An antibody Fv against ribosomal protein L24

The binder covered a patch of loops and strands on 50S ribosomal protein L24 from Flavobacteriales, taking in the isoleucine-rich N-terminal segment, nearby polar loop residues and several basic side chains. All structures and effects described here came from computational prediction, and none was confirmed by experiment.

Target sequence: MSTIIIGNIHENIKCESFKDPETGRIRVRPLKGQGLPTNLLIECSSKERMAHLEGTKFITENVKVCKKTDGRVYLRAKDQKITKIM

Starting design: VH: QVQLVESGGGVVRPGRSLRLSCAASGFLLDSYDMNWVRQAPGKGLEWVAYISDDGSNKYYRDSVKGRFTISRDDSKNTLYLQMNSLRTEDTAVYYCARIQWGPKGNILIENGLDVWGLGTTVTVSS VL: DIVMTQSPLSLSVTPGEPASISCRSSQSLVDSYGINLLDWYLQKPGHSPQLLIYLASKRASGVPDRFSGSGSGTEYTLKISRVEAEDVGVYYCMQSLQFPFTFGQGTKLEIK

Backbone model:
Amino acid sequence: MSTIIIGNIHENIKCESFKDPETGRIRVRPLKGQGLPTNLLIECSSKERMAHLEGTKFITENVKVCKKTDGRVYLRAKDQKITKIM
Amino acid sequence: QVQLVESGGGVVRPGRSLRLSCAASGFLLDSYDMNWVRQAPGKGLEWVAYISDDGSNKYYRDSVKGRFTISRDDSKNTLYLQMNSLRTEDTAVYYCARIQWGPKGNILIENGLDVWGLGTTVTVSS
Amino acid sequence: DIVMTQSPLSLSVTPGEPASISCRSSQSLVDSYGINLLDWYLQKPGHSPQLLIYLASKRASGVPDRFSGSGSGTEYTLKISRVEAEDVGVYYCMQSLQFPFTFGQGTKLEIK
């Protein structure tokens, strides 16, 4: 089942902040069970991401599957927005 | 830097048990399906076992079914292989390996063992 | 089980010359999306295996562009356009279409 289309939009994706063990930075990743690999990082507002404790849950209106010029795949939150949900 | 390091190998007699560990660093193990692959002295690569990222699916090569158990403890970022009733034909270097999410064109798919551990040696002899 | 057969089992190449390794599977490796689930690995002497090519033709990160993969269905080829000394080792193809995952027997590449 594990094929993801670059360019697709995924609605109402729940996500969480975590400390990236590679870089030490606080990142956001989708929660399991929503059809997205959890190793994909969500590009979103750093102010909102950093305003809460590590492990905080958020929801996005949607995310788009994107690919950087170097080939790395990531998710882009609509309007860079994440909203805390507990 | 992404790394896998195995441990727990040794020299044992047939019928004994060993538990191999595979410690991941630089990434969260809970995002990846994981495998064990072995290589007998002077021989080629042989897939041994697989576990899904949430632990819900496990698969084994026939020759180890019922004797080996793959498991993961994501809180310790560590993969395990419990090897019971060891036989001389289990003698090998054991590698853990991660399945990547591999981009190609407009798709992203689980394919390719992109990170391998250093290996740990298991010798089963009388 | 899907049997993977490599040829040749060894080859000796003059530096700067091309090399070609083939891998044949006992059944098609094409999945329901038309994707070829065939990988190539290199194991250098004394080292762990490393991924070279995935999905038949995509180079893994950091792999030089002198390595290329091609093929579909049951026949796949790894090519090295100009062999260098660092390319010595054993090359394996592997299928991941179905369990058990299976490797070819390996192809040992040496420098003349």

Binder residues carry H: for the heavy chain or L: for the light chain, and unprefixed residues belong to the target. Numbering is sequential along each chain.

In the starting design, CDR-H3 lay along the target's N-terminal segment, with main-chain hydrogen bonds from H:N106 to I6 and from H:L108 to I4. CDR-H1 met F18, P21, R29, K32, T38 and N39, while CDR-H2 reached K32 and CDR-L1 touched T3. Each mutant was built on the running best and compared with it.

The first mutant, H:Q100H, was a far poorer predicted binder than the starting design. This CDR-H3 glutamine had no stable contact with the target, yet with histidine the complex could not be modelled reliably. The contacts did not explain the loss.

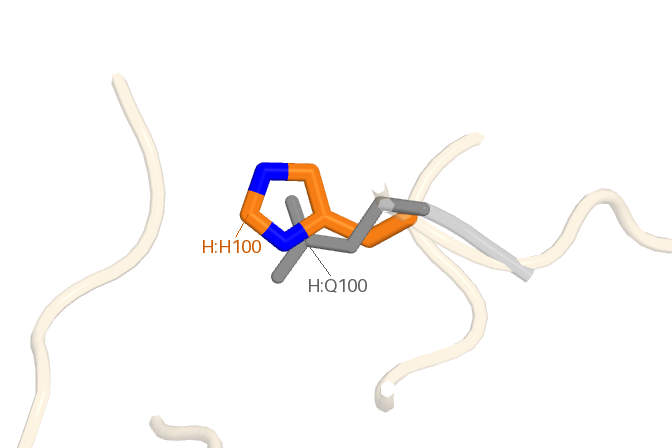
H:Q100H overlaid on the earlier pose, with the old side chain gray and the new one orange; target residues, blue in close-ups, are too distant to appear. These views use one predicted model apiece and draw its polar contacts as dashes; the description keeps to bonds found in a majority of the models.

H:D30T+H:N106D underperformed badly in silico. H:D30 in CDR-H1 had formed a salt bridge with R29 and a backbone hydrogen bond to K32, while H:N106 had paired with the main chain of I6. The mutant's placement was uncertain. Removing the charge opposite R29 may have hurt, but its effect could not be separated from that of the new charge in CDR-H3.

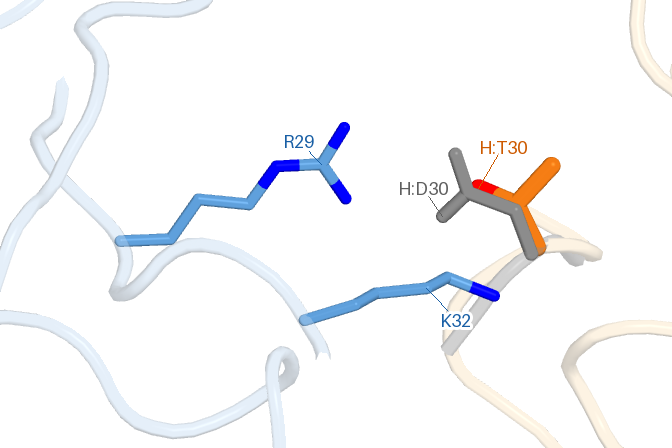
H:D30T overlaid on the earlier pose, with target R29 and K32.

L:Y33K was predicted to bind better and became the running best. The CDR-L1 tyrosine had rested against T3, whereas lysine formed a hydrogen bond to it. A flexible donor plausibly suited this small polar residue.

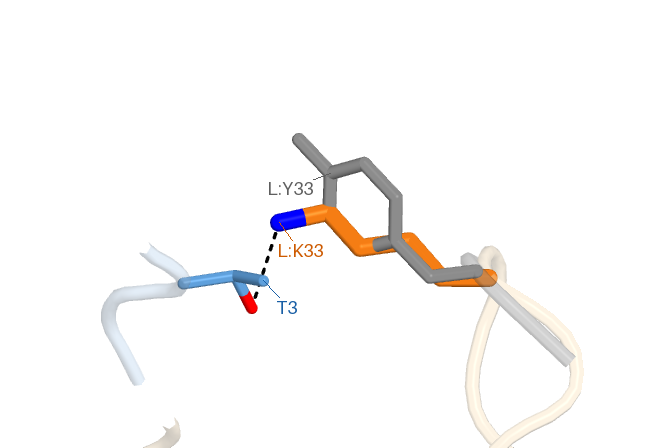
L:Y33K beside target T3.

With H:S31A+H:N106L, predicted binding was much worse. H:S31 in CDR-H1 had hydrogen-bonded to R29 and T38; alanine lost those bonds but stayed against T38 and N39. H:L106 kept the main-chain bond to I6 while trading a polar amide for a hydrophobic group. Either replacement, or their combination, could have been responsible.

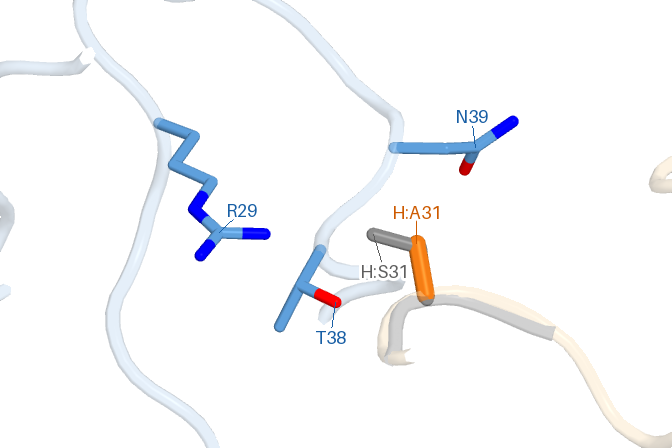
H:S31A with target R29, T38 and N39.

H:W101Y gave a much poorer predicted binder. The CDR-H3 tryptophan had lain against S2, P37 and N39, and tyrosine kept P37 and N39 but touched M1 in place of S2. Elsewhere, H:P103 settled against V73 and H:I109 lost M1. These shifts suggested that the smaller ring seated the loop differently from the broad indole.

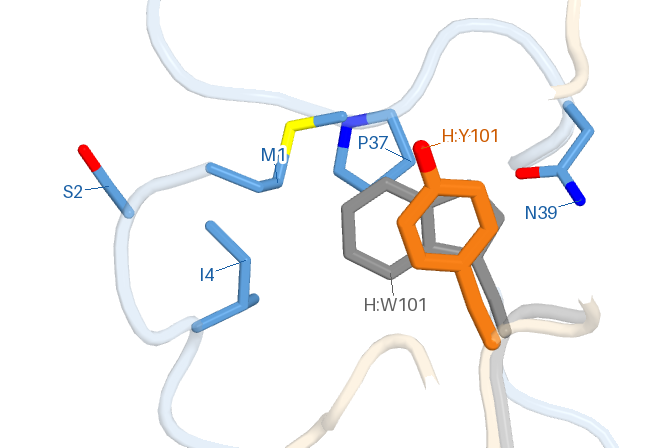
H:W101Y among target M1, S2, I4, P37 and N39.

The mutant H:G105Y was predicted to bind far worse. The CDR-H3 glycine had made a backbone hydrogen bond to K67, and no dependable complex emerged with tyrosine. Glycine permits backbone angles that other residues disfavor, so the loop may have needed its flexibility or its small size.

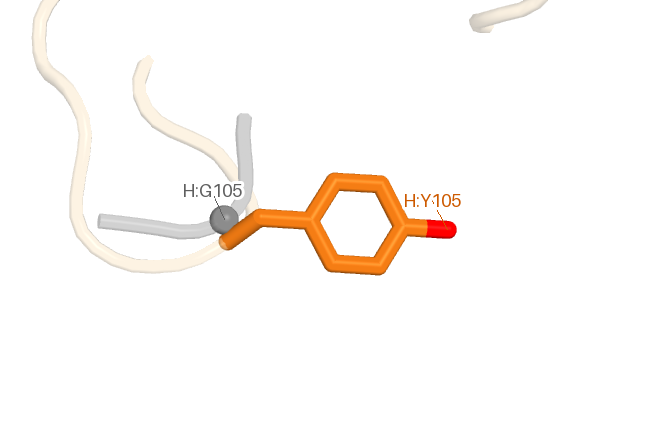
H:G105Y, with no target residue near enough to draw.

H:G26A+L:S96R strongly underperformed the running best in silico. H:G26 in CDR-H1 had only grazed P21 and E22, as L:S96 in CDR-L3 had grazed M1. The mutant had no well-defined position on the target, a result that such slight contacts did not account for.

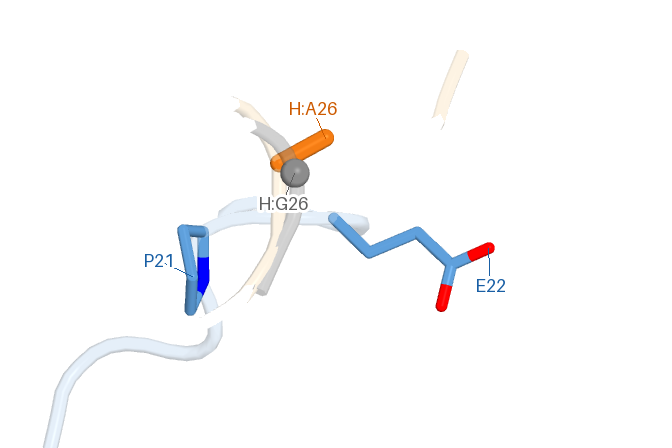
H:G26A overlaid on the earlier pose, with target P21 and E22.

H:P103H was a far poorer predicted binder. The CDR-H3 proline had sat at the edge of contact with G71 and V73, and the histidine mutant could not be placed with confidence. There may have been too little room for a bulky polar ring.

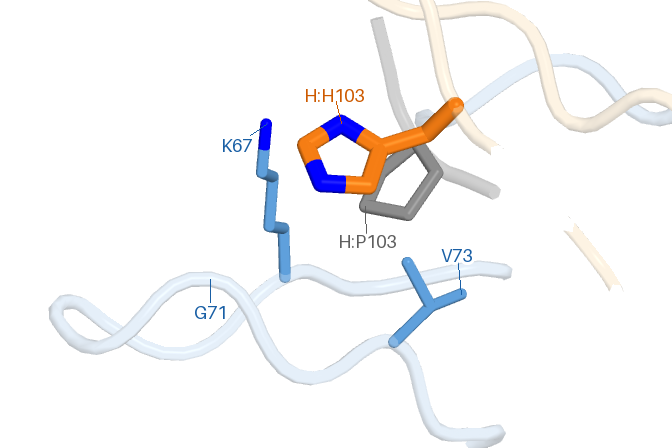
H:P103H near target K67, G71 and V73.

For H:S31I+H:I107L, the prediction was much worse binding. Isoleucine put a branched hydrocarbon where the serine had bonded to R29 and T38, and leucine reshaped the CDR-H3 side chain lying on T3. Poor steric fit at either site was possible, but the modelled complex was too uncertain to tell.

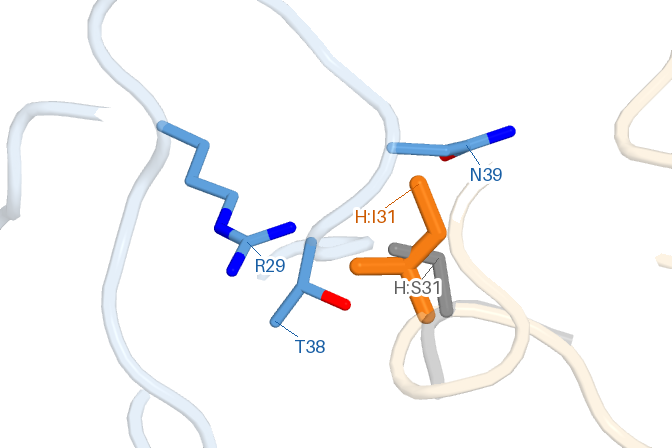
H:S31I with target R29, T38 and N39.

H:D53P+H:D54E underperformed in silico by a wide margin. In the running best, H:D53 of CDR-H2 formed a salt bridge with K32, which H:D54 only brushed. No reliable arrangement was found for the mutant. Proline removed a charge and constrained the backbone, either of which might have mattered, although the longer glutamate could also have contributed.

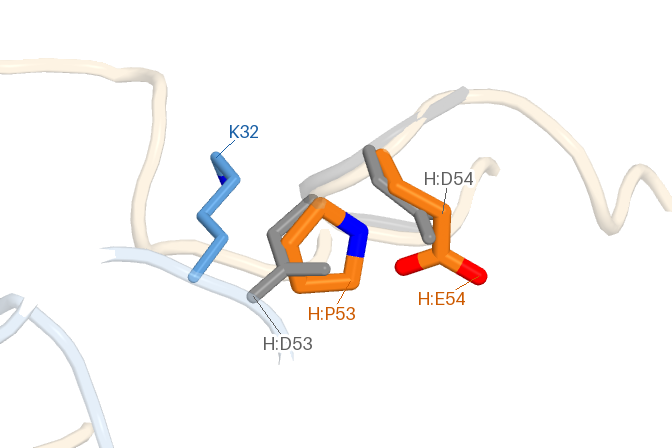
H:D53P+H:D54E overlaid on the earlier pose, with target K32.

H:L28V+H:D53I was predicted to bind much worse. H:L28 in CDR-H1 had made hydrophobic contact with F18 and P21, which the shorter valine might have struggled to reach, and isoleucine could not replace the salt bridge to K32. The mutant's own contacts remained unresolved.

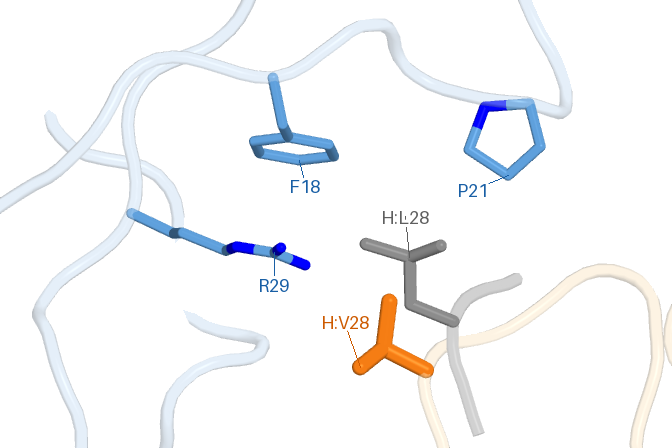
H:L28V with target F18, P21 and R29.

Combining H:D53Y+H:I109T produced a far poorer predicted binder. The replacements removed the acid facing K32 and put a smaller, more polar residue where CDR-H3 had leaned on M1, leaving no trustworthy pose. The result again suggested a role for H:D53, though that position was never changed alone.

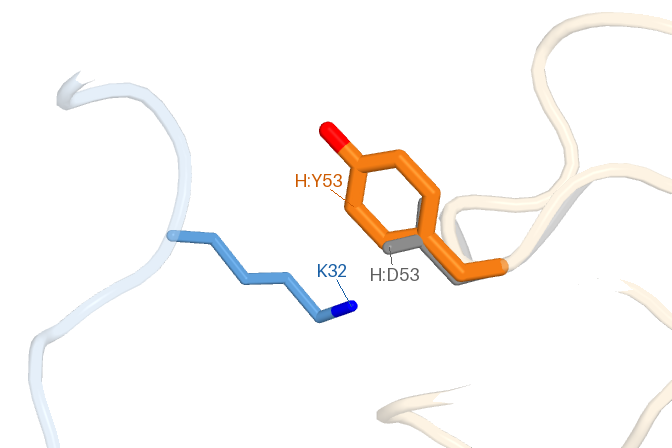
H:D53Y overlaid on the earlier pose, with target K32.

H:P103A+H:L108Y outperformed the running best in silico, and both CDR-H3 replacements were carried forward. H:A103 made only light contact with I6, K67 and V73. H:Y108 preserved the leucine's main-chain bond to I4 and its packing against I4, L40 and V73. The larger ring may have filled that hydrophobic patch more fully, or alanine may have eased the loop. The gain came despite the loss of hydrogen bonds from H:Y32 to N39 and from L:K33 to T3.

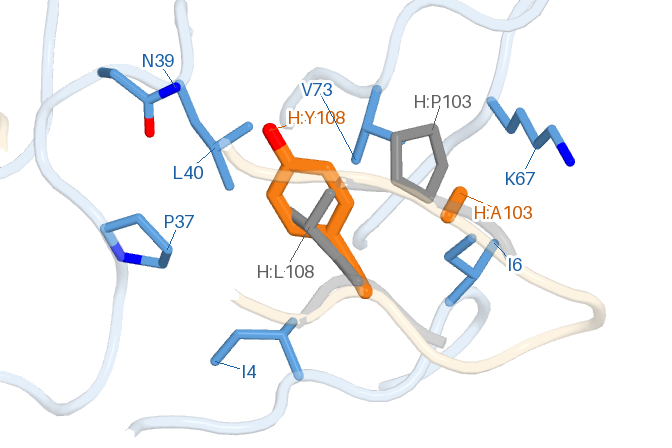
H:P103A+H:L108Y with target I4, I6, P37, N39, L40, K67 and V73.

H:S31A+H:D33N was a better predicted binder and took over as the running best. H:A31 gave up the serine's bonds to R29 and T38, stayed against N39 and gained a backbone hydrogen bond to it. Neither H:D33 nor H:N33, also in CDR-H1, held a steady target contact, so any benefit of removing that charge was presumably indirect. H:S31A had now appeared in both a loss and a gain, suggesting that its partner replacement or the surrounding design mattered.

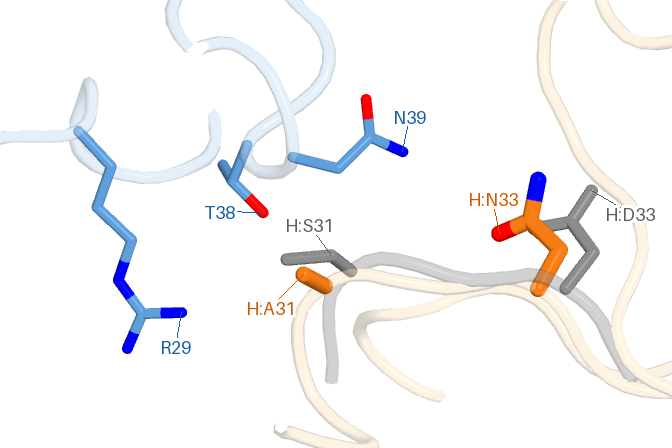
H:S31A+H:D33N with target R29, T38 and N39.

Tried on this background, H:Q100H left predicted binding about the same and was not kept. Neither side chain engaged the target consistently, although the bond from H:A31 to N39 disappeared. The contrast with the first mutant suggested that tolerance here depended on the rest of the design.

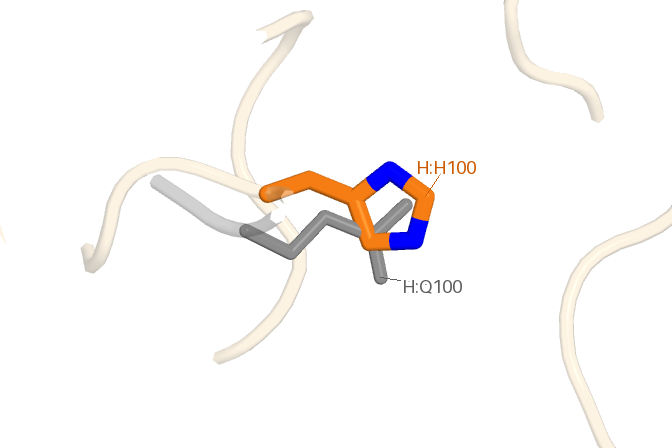
H:Q100H, with no target residue close enough to show.

H:I109V performed on a par with the running best in silico and was not adopted. By this stage the isoleucine only skimmed S2 and T3, whereas valine sat against T3. Either branched hydrophobic side chain appeared adequate.

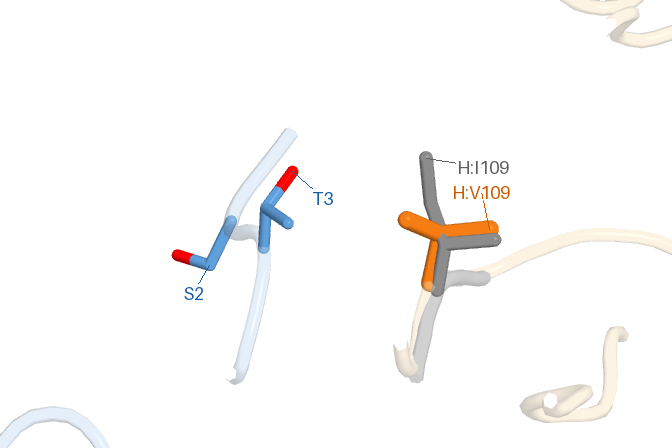
H:I109V beside target S2 and T3.

The reversion L:K33Y was predicted to bind about equally well, so lysine stayed. Lysine had been touching T3 without its earlier hydrogen bond, and tyrosine lay against T3 and I5. The absence of that bond may explain why lysine no longer had an advantage.

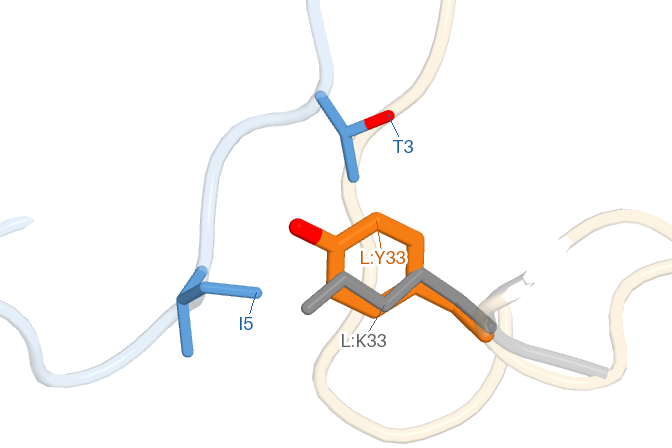
L:K33Y beside target T3 and I5.

The overall best design carried H:S31A+H:D33N+H:P103A+H:L108Y+L:Y33K. It was a far better predicted binder than the start, with a confidently modelled interface.

Final design: VH: QVQLVESGGGVVRPGRSLRLSCAASGFLLDAYNMNWVRQAPGKGLEWVAYISDDGSNKYYRDSVKGRFTISRDDSKNTLYLQMNSLRTEDTAVYYCARIQWGAKGNIYIENGLDVWGLGTTVTVSS VL: DIVMTQSPLSLSVTPGEPASISCRSSQSLVDSKGINLLDWYLQKPGHSPQLLIYLASKRASGVPDRFSGSGSGTEYTLKISRVEAEDVGVYYCMQSLQFPFTFGQGTKLEIK

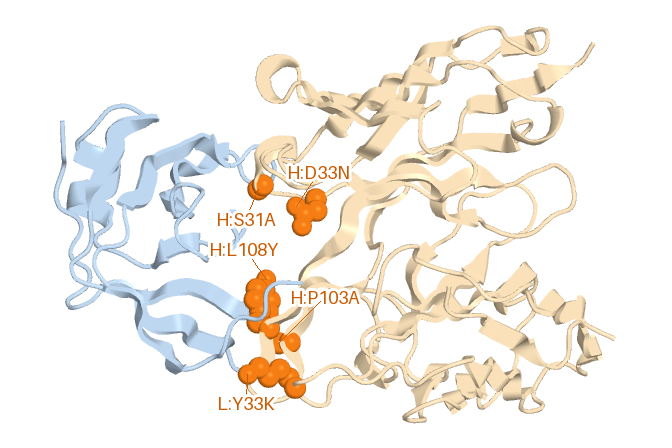
The whole final complex, with the target pale blue, the binder pale orange and the side chains that differ from the start as orange spheres.

Against this target, the predictions favored a CDR-H3 that paired its backbone with I4 and I6, laid H:I107 on T3 and covered I4, L40 and V73 with a large side chain such as H:Y108. They also favored the broad ring of H:W101 against S2, I4 and P37, with H:G105 beside K67. In CDR-H1, the best design kept hydrophobic H:L28 on F18 and P21, acidic H:D30 opposite R29, and small H:A31 with H:Y32 against N39. Near T3 it was more permissive, accepting H:V109 or L:Y33.

The single replacements argued against a smaller ring at H:101 and bulky rings at H:103 or H:105. On the less direct evidence of paired replacements, the predictions also favored retaining the acids at H:30 and H:53, avoiding a shorter side chain at H:28 and keeping H:31 small.